# Notebook: a three-helix minibinder against a Fic family protein

Target, a Fic family protein from Halomicroarcula marina (possibly one domain of it): MRYRQISVQMGGQYHPLVNAAIIHYFFETVHPFSDGNGRLGRLLIILYLASEGYLESPYIYPSAYFNRHKVEYVERMRAVSEDGSWDEWLTFFLEGLRSQAETSYDRTHRLRDLQERYEKEYPGSTNTDTFARQLLQQPYFTAPDLVEYLDVSRRTAYKVVDDLESDGLIEEVTGKERGKEYKAVEVFDILE

Starting binder, a minibinder of 63 residues: MNKFMKSVIKGASKTELTELIIIISILIDMIKENIGDYGEKLVKKLEKIREALIEELIKQYLQ

A model of the two together, with the target as the first chain:
């Protein structure tokens, strides 16, 4: 198998993001471990990019993009191996990085804006206000979790649940008779 | 080596460290064979990452 020369070059060396795409390709060519080892590929890219000063987020890795575009991902990898189509692979990989970085940025801003809204709407020191401001850190919880966090009786914890349900911030996870579980609706809407 | 890299490396299991070392060694050979001079800086960087992984693996075995 022959590889065509990569046409994207930067001063006699490839850009670190181009190198990340090269690393990913060869890692998948070796594919020496089970498919459940996507973690190794991610760790390798994270370590390389961090060594080049790209330190900001472990979520820059484009695995979600590859899953959404799996047919194209497989075809682009195949075309490198069979046709030497490096430029098409690099374009696809870098778009995946850009898309994943944009998604992570959007979620972070939406979560921050949500926290600011909760702090404005629930500014006091009541039990309900206190837990409303905690929802981003504890978006899935039970009444015992409320008892522990707020240091209140179980009866008081259920009053907090009633308040937050009435305000529309939480809902019960369906299908449980005992040990009812609750989720923060708006937090999960951003995380999806 | 920066703090983030150290944290990631220290969080890896002995199995993960071993597998990364093997993979990096194979990648270095493939890059030398297929990328040539344009890959030289990448190879040097991978060699340094491999050294850090080996050091951590040794530390974990000595514990």

## The site

The binder lies against a mostly greasy, helical surface of the target. Target residues Phe26, Phe27, Val30, Leu40, Leu43, Leu44 and Leu47 form much of it. Two loops frame it: Gly11 to Tyr14 on one side, and Leu55 to Pro58 on the other.

Binder helix 2 supplies the central row, with Leu20, Ile23, Leu27, Met30, Ile31 and Ile35 facing the target's aromatic and aliphatic side chains. Glu16 forms a salt bridge with target Arg39. Helix 1 rests near target Ala50 and Leu47, while helix 3 runs from the Gly11 to Tyr14 loop toward target Tyr48 and Ser51.

Structures and outcomes alike are computed, not measured: the effect of each substitution is inferred from how a structure prediction model scores the interface. Each mutant is compared with the template, the best design so far.

## I24V + L27F + L53K

This triple mutant ranks far lower than the template in predicted binding, so the template stays. In the template, binder Ile24 packs against target Leu44, Leu27 against target Phe26, and Leu53, late in helix 3, only grazes target Leu47. The model cannot place the mutant reliably, so its new contacts cannot be read. Lysine does bring a charge to a greasy edge, but the three effects cannot be separated.

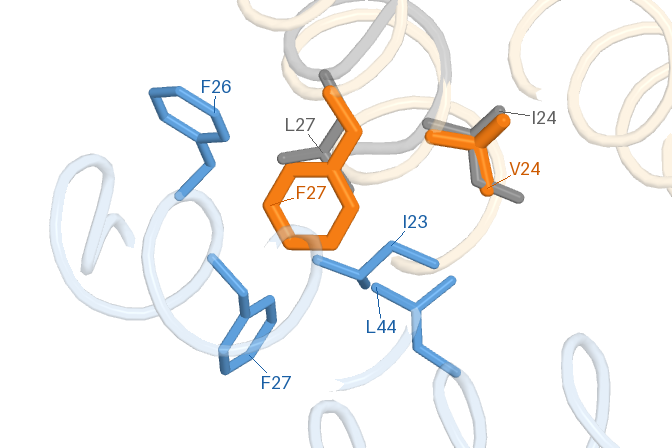
Close-up of I24V and L27F, with the old side chains in gray, the new ones in orange and target residues Ile23, Phe26, Phe27 and Leu44 in blue. Throughout, dashed lines are the polar contacts of just the one model drawn; the text follows the consensus of the predictions, so the two can differ.

## E19V + I23L + K41Y

Predicted affinity falls a long way with this combination, and the template is kept. Binder Glu19 touches target Phe33 and Leu40; Val19 keeps only Leu40. Ile23 sits among target Phe27, Val30, Pro32 and Phe33, and Leu23 retains just the first two. Tyr41 gains a hydrogen bond to target Glu52, which does not rescue the mutant. Lost packing around target Phe33 may contribute, though no single substitution can be blamed.

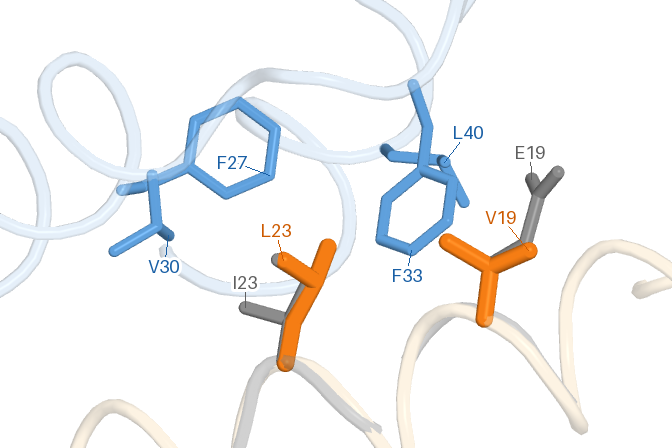
Close-up of I23L and E19V beside target residues Phe27, Val30, Phe33 and Leu40.

## I31K

The mutant scores below the template in predicted binding and is not carried forward. Ile31, on binder helix 2, packs against target Phe26. Lys31 makes no lasting contact with the target, and nearby Asn34 also loses its packing on Phe26. The likely reason is polarity: a charged side chain is a poor replacement for a greasy one beside an aromatic ring.

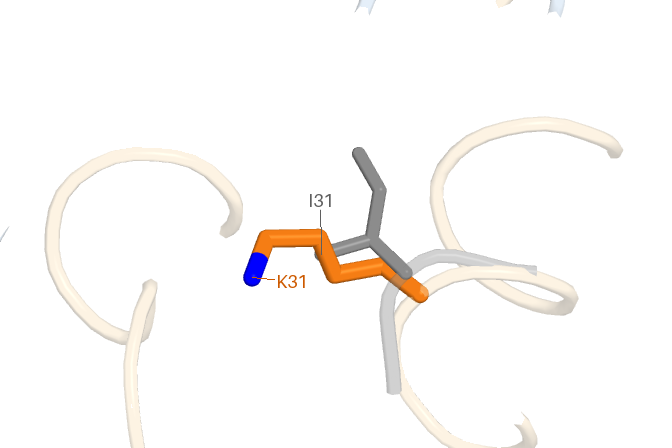
Close-up of I31K, where no target residue is close enough to be drawn.

## L46H

Predicted binding is reduced, and the template remains. Leu46, on binder helix 3, scarcely reaches target Ile23, whereas His46 packs against both Ile23 and Tyr48. The local gain comes with losses elsewhere: binder Met5 leaves target Ala50, and Glu16 leaves target Leu40. Histidine's polarity may suit this greasy neighborhood poorly, but the contacts alone do not settle the matter.

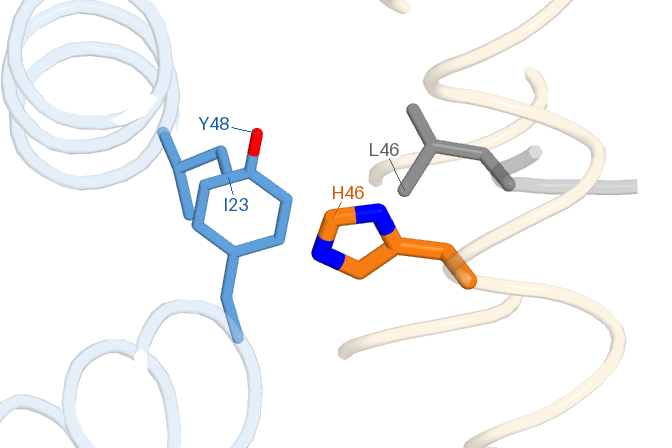
Close-up of L46H with target residues Ile23 and Tyr48.

## L27R

This substitution is computed to be strongly unfavorable, so Leu27 stays in the template. Leu27 sits mid-helix 2 and packs against target Phe26. With Arg27 the model finds no placement it trusts, leaving no new contacts to interpret. A plausible reading is that a positive charge is costly in this hydrophobic part of the interface.

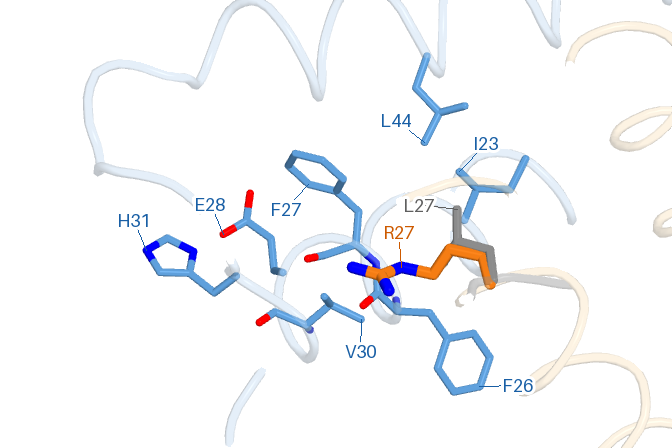
Close-up of L27R with target residues Ile23, Phe26, Phe27, Glu28, Val30, His31 and Leu44.

## E19H + I35T + L42A

The combination ranks far below the template in predicted binding and is set aside. His19 keeps Glu19's contacts with target Phe33 and Leu40. Thr35 holds target Tyr14 but loses Phe26, and Ala42 holds target Asn19 but loses Ile23 and Tyr48. New backbone hydrogen bonds from binder Asp37 and Tyr38 to the target's Gln13 and Tyr14 do not compensate. Two side chains shrink here, so lost greasy contact is a reasonable suspect, with the blame unassigned.

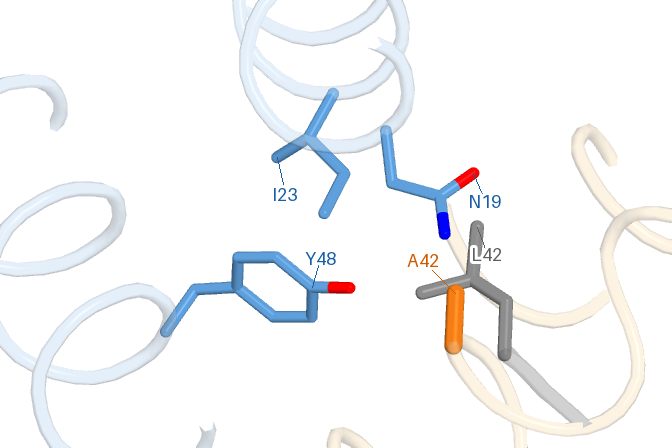
Close-up of L42A with target residues Asn19, Ile23 and Tyr48.

## M30I + K41Y + K45L

Predicted affinity drops sharply, and none of these substitutions enters the template. Met30 packs against target Phe26 and Val30 from helix 2. On helix 3, Lys41 lies against target Gln13, and Lys45 against Tyr48 and Ser51. The mutant has no dependable predicted placement, so the contacts cannot show which change matters. Removing two lysines also removes two positive charges, a possible factor.

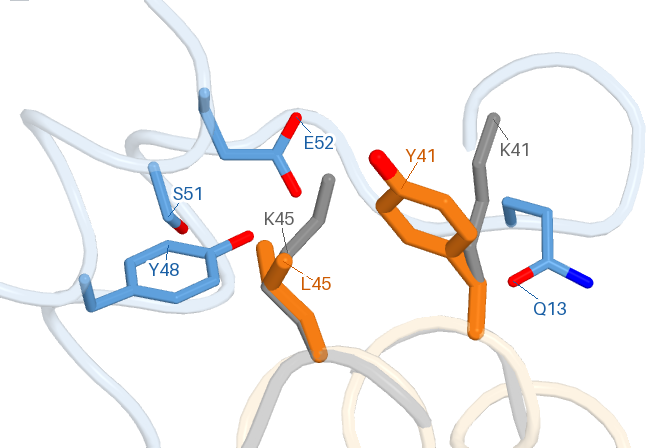
Close-up of K45L and K41Y with target residues Gln13, Tyr48, Ser51 and Glu52.

## L42R

The mutant scores far below the template in predicted binding, and Leu42 is retained. Leu42 faces target Asn19, Ile23 and Tyr48 from helix 3. Once arginine takes its place, the model no longer commits to a binding arrangement. A large, charged side chain probably sits badly where leucine meets Ile23 and Tyr48.

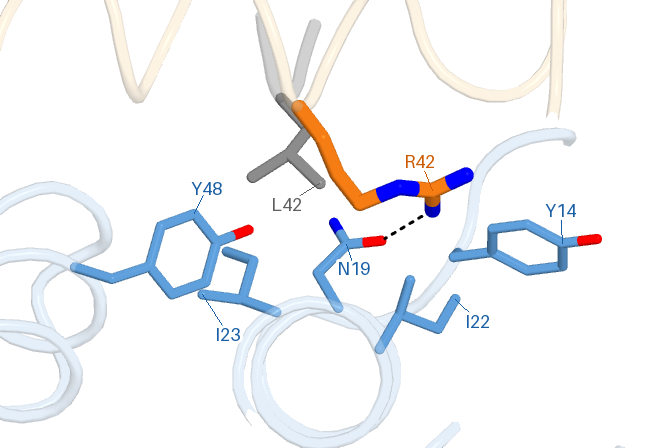
Close-up of L42R with target residues Tyr14, Asn19, Ile22, Ile23 and Tyr48.

## M30W

Predicted binding is essentially unchanged, and the template keeps Met30. Trp30 still meets target Phe26 and Val30 and adds Ile22, Tyr25 and Trp86. Meanwhile binder Ile31 and Asn34 lose their packing on Phe26, and Ile26 exchanges Val30 for Phe26. The bulky aromatic ring is tolerated, perhaps because its added contacts are offset by those its neighbors give up.

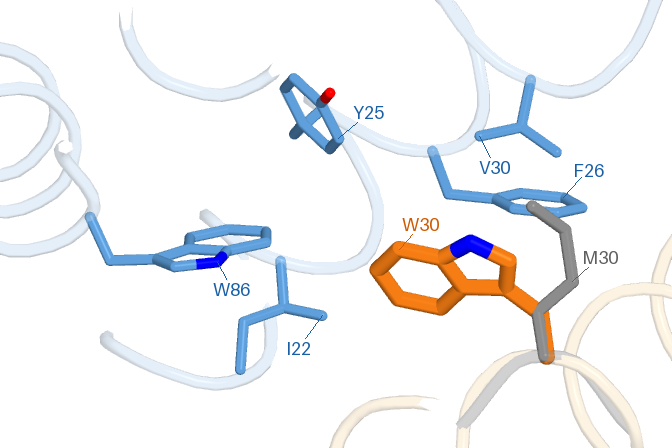
Close-up of M30W with target residues Ile22, Tyr25, Phe26, Val30 and Trp86.

## F4L + E19Q + Y38R

This mutant ranks higher than the template in predicted binding, and all three substitutions are carried forward. On helix 1, Phe4 packs against target Ile46 and Ala50; Leu4 keeps Ala50 and reaches Leu55, Glu56 and Ser57 in the loop. Gln19 preserves the contacts with target Phe33 and Leu40.

Tyr38 gives up its hydrogen bond to target Gln9, while Arg38 forms one to the backbone of Gly12 and still packs against Tyr14. Binder Asp37 also gains a backbone hydrogen bond to Gln13. The new loop contacts may help, but the three contributions are not isolated.

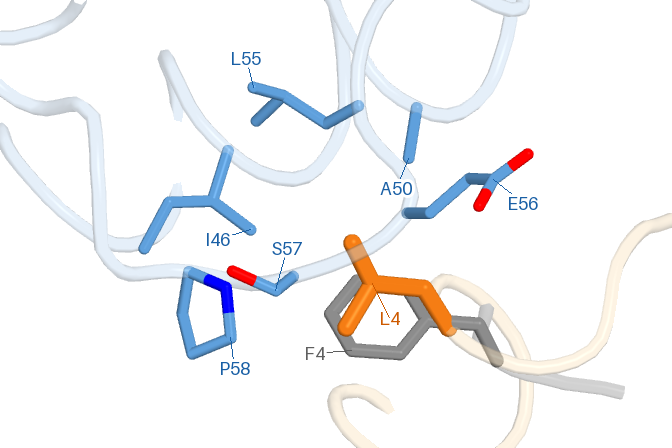
Close-up of F4L with target residues Ile46, Ala50, Leu55, Glu56, Ser57 and Pro58.

## G11E

Predicted binding is improved again, and Glu11 joins the template. Neither Gly11 nor Glu11, on binder helix 1, has a steady contact with the target. The visible changes lie on helix 2: Gln19 now hydrogen-bonds to target Glu148, and Ile23 packs against Leu44. The direct contacts of residue 11 do not explain the gain; glutamate generally suits a helix better than flexible glycine, so a steadier binder is one possibility.

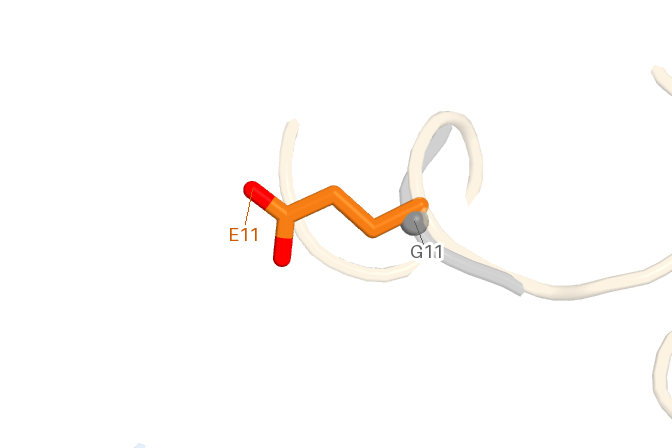
Close-up of G11E, where no target residue is close enough to be drawn.

## L4I + V8Q + L20M

The mutant ranks below the template in predicted binding, and the template is unchanged. Ile4 keeps every contact of Leu4, and Met20 keeps those of Leu20 with target Leu40, Leu43 and Leu44. Gln8 swaps Val8's packing on target Leu47 for Leu43. Elsewhere, Arg38 and Lys45 lose their hydrogen bonds to the backbones of target Gly12 and Ser51. A polar glutamine among leucines may be unwelcome, though the combination hides its share.

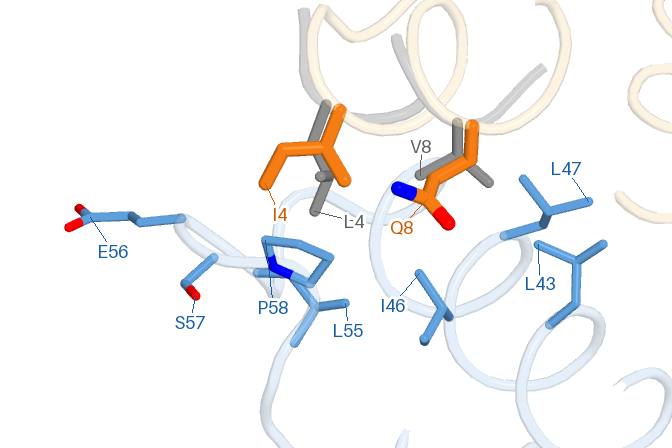
Close-up of L4I and V8Q with target residues Leu43, Ile46, Leu47, Leu55, Glu56, Ser57 and Pro58.

## E40T

Predicted affinity stays about level, and Glu40 remains in the template. Glu40, near the start of helix 3, only brushes target Gln13. Thr40 makes a hydrogen bond to Gln13 through its own backbone. Since the side chain contributes little contact either way, a small effect is unsurprising.

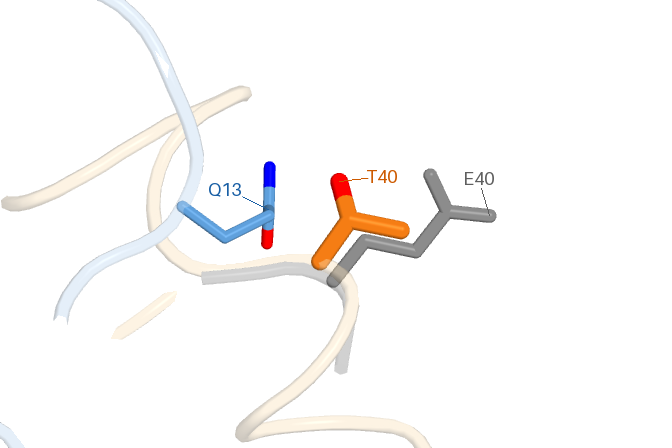
Close-up of E40T with target residue Gln13.

## N2H + I9T + Q19H

Together these substitutions are computed to be highly unfavorable, and none is kept. Asn2 hydrogen-bonds to the backbone of target Ala50; His2 only packs there. Thr9 has a weaker hold on target Leu47 than Ile9. His19 still meets Phe33 and Leu40 but lacks Gln19's hydrogen bond to Glu148. Lost polar and greasy contacts both fit the decline, with no way to divide it among the three.

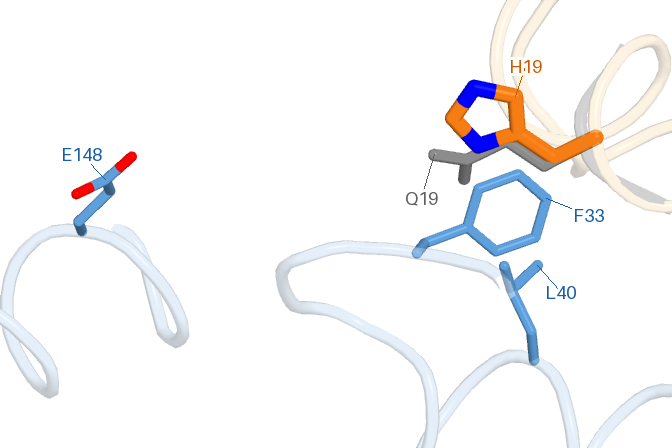
Close-up of Q19H with target residues Phe33, Leu40 and Glu148.

## N2F + E40A + K45F

Predicted binding is greatly reduced, so the template stands. Phe2 loses Asn2's hydrogen bond and packing at target Ala50, barely reaching Ser51. Ala40 grazes Gln13 much as Glu40 does. Phe45 still packs against target Tyr48, Ser51 and Glu52, but Lys45's hydrogen bond to the backbone of Ser51 disappears. Phenylalanine's side chain cannot form such bonds, a plausible part of the loss at both positions.

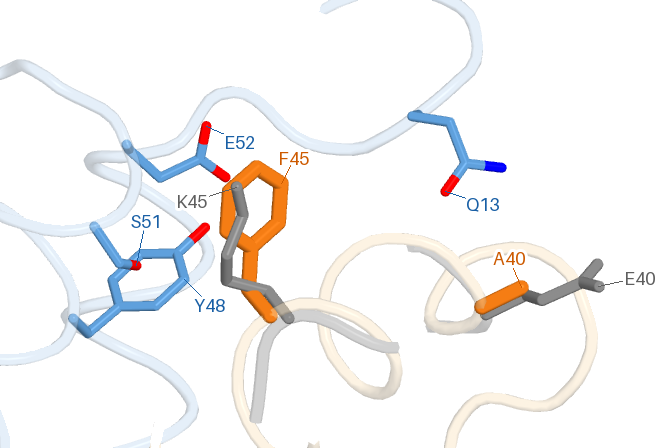
Close-up of K45F and E40A with target residues Gln13, Tyr48, Ser51 and Glu52.

## L42I

The mutant scores lower than the template in predicted binding, and Leu42 stays. Ile42 keeps target Asn19 and Ile23 and gains Ile22, but loses Tyr48. Hydrogen bonds from binder Gln19, Asp37 and Arg38 to the target also vanish. Both side chains are greasy, so the difference probably lies in shape rather than polarity.

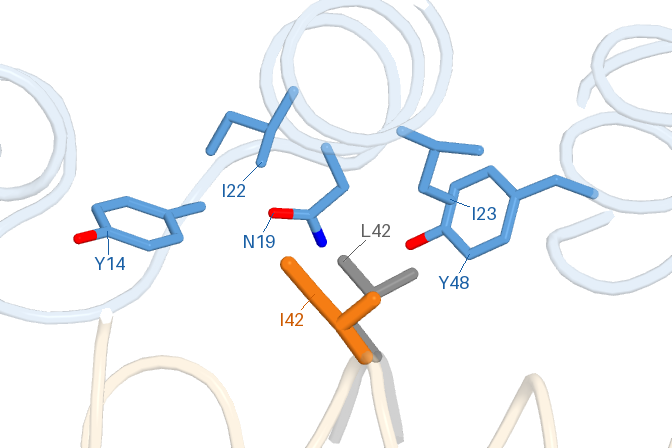
Close-up of L42I with target residues Tyr14, Asn19, Ile22, Ile23 and Tyr48.

## The final design

The best design carries F4L, E19Q, Y38R and G11E, and ranks far above the start in predicted binding.

Final binder: MNKLMKSVIKEASKTELTQLIIIISILIDMIKENIGDRGEKLVKKLEKIREALIEELIKQYLQ

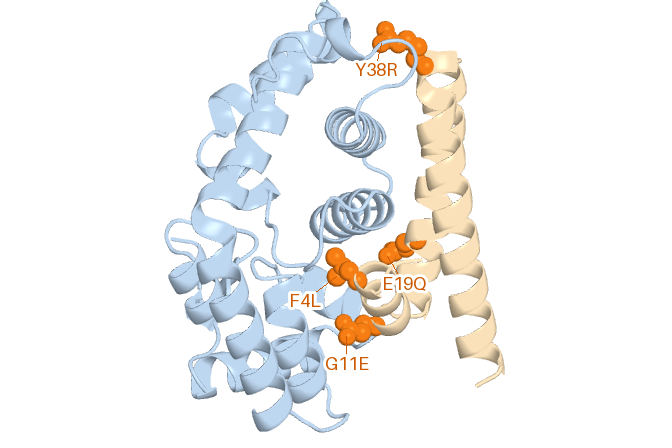
The whole final complex, with the target in pale blue, the binder in pale orange and the side chains that differ from the start as orange spheres.

## What this target wants from a binder

The predictions favor a greasy helix 2 against target Phe26, Phe27, Val30 and Leu44. Leu27 and Ile31 should stay hydrophobic, since a positive charge at either one is unfavorable by itself. Position 30 has more latitude: methionine and tryptophan score about equally. Keeping Ile23 and Ile35 is prudent, although their replacements were only tried in combinations.

On helix 3, Leu42 is the clearest anchor: arginine and even isoleucine lower the prediction on their own. Leucine is also preferred to histidine at position 46. Lys45 is worth keeping for its bond to the Ser51 backbone, with the caution that its replacements always came with other changes.

At the edges, the predictions favor polar side chains that meet the target's polar groups: Asn2 at the Ala50 backbone, Gln19 at Glu148 and Arg38 at the Gly12 backbone. Leu4 suits the Leu55 to Pro58 loop. These preferences rest on combined substitutions, so each remains provisional. Glu11 helps by itself without touching the target, a reminder that a useful position need not lie in the interface. Above all, avoid placing charge in the greasy center, and do not assume that an added contact means a better design.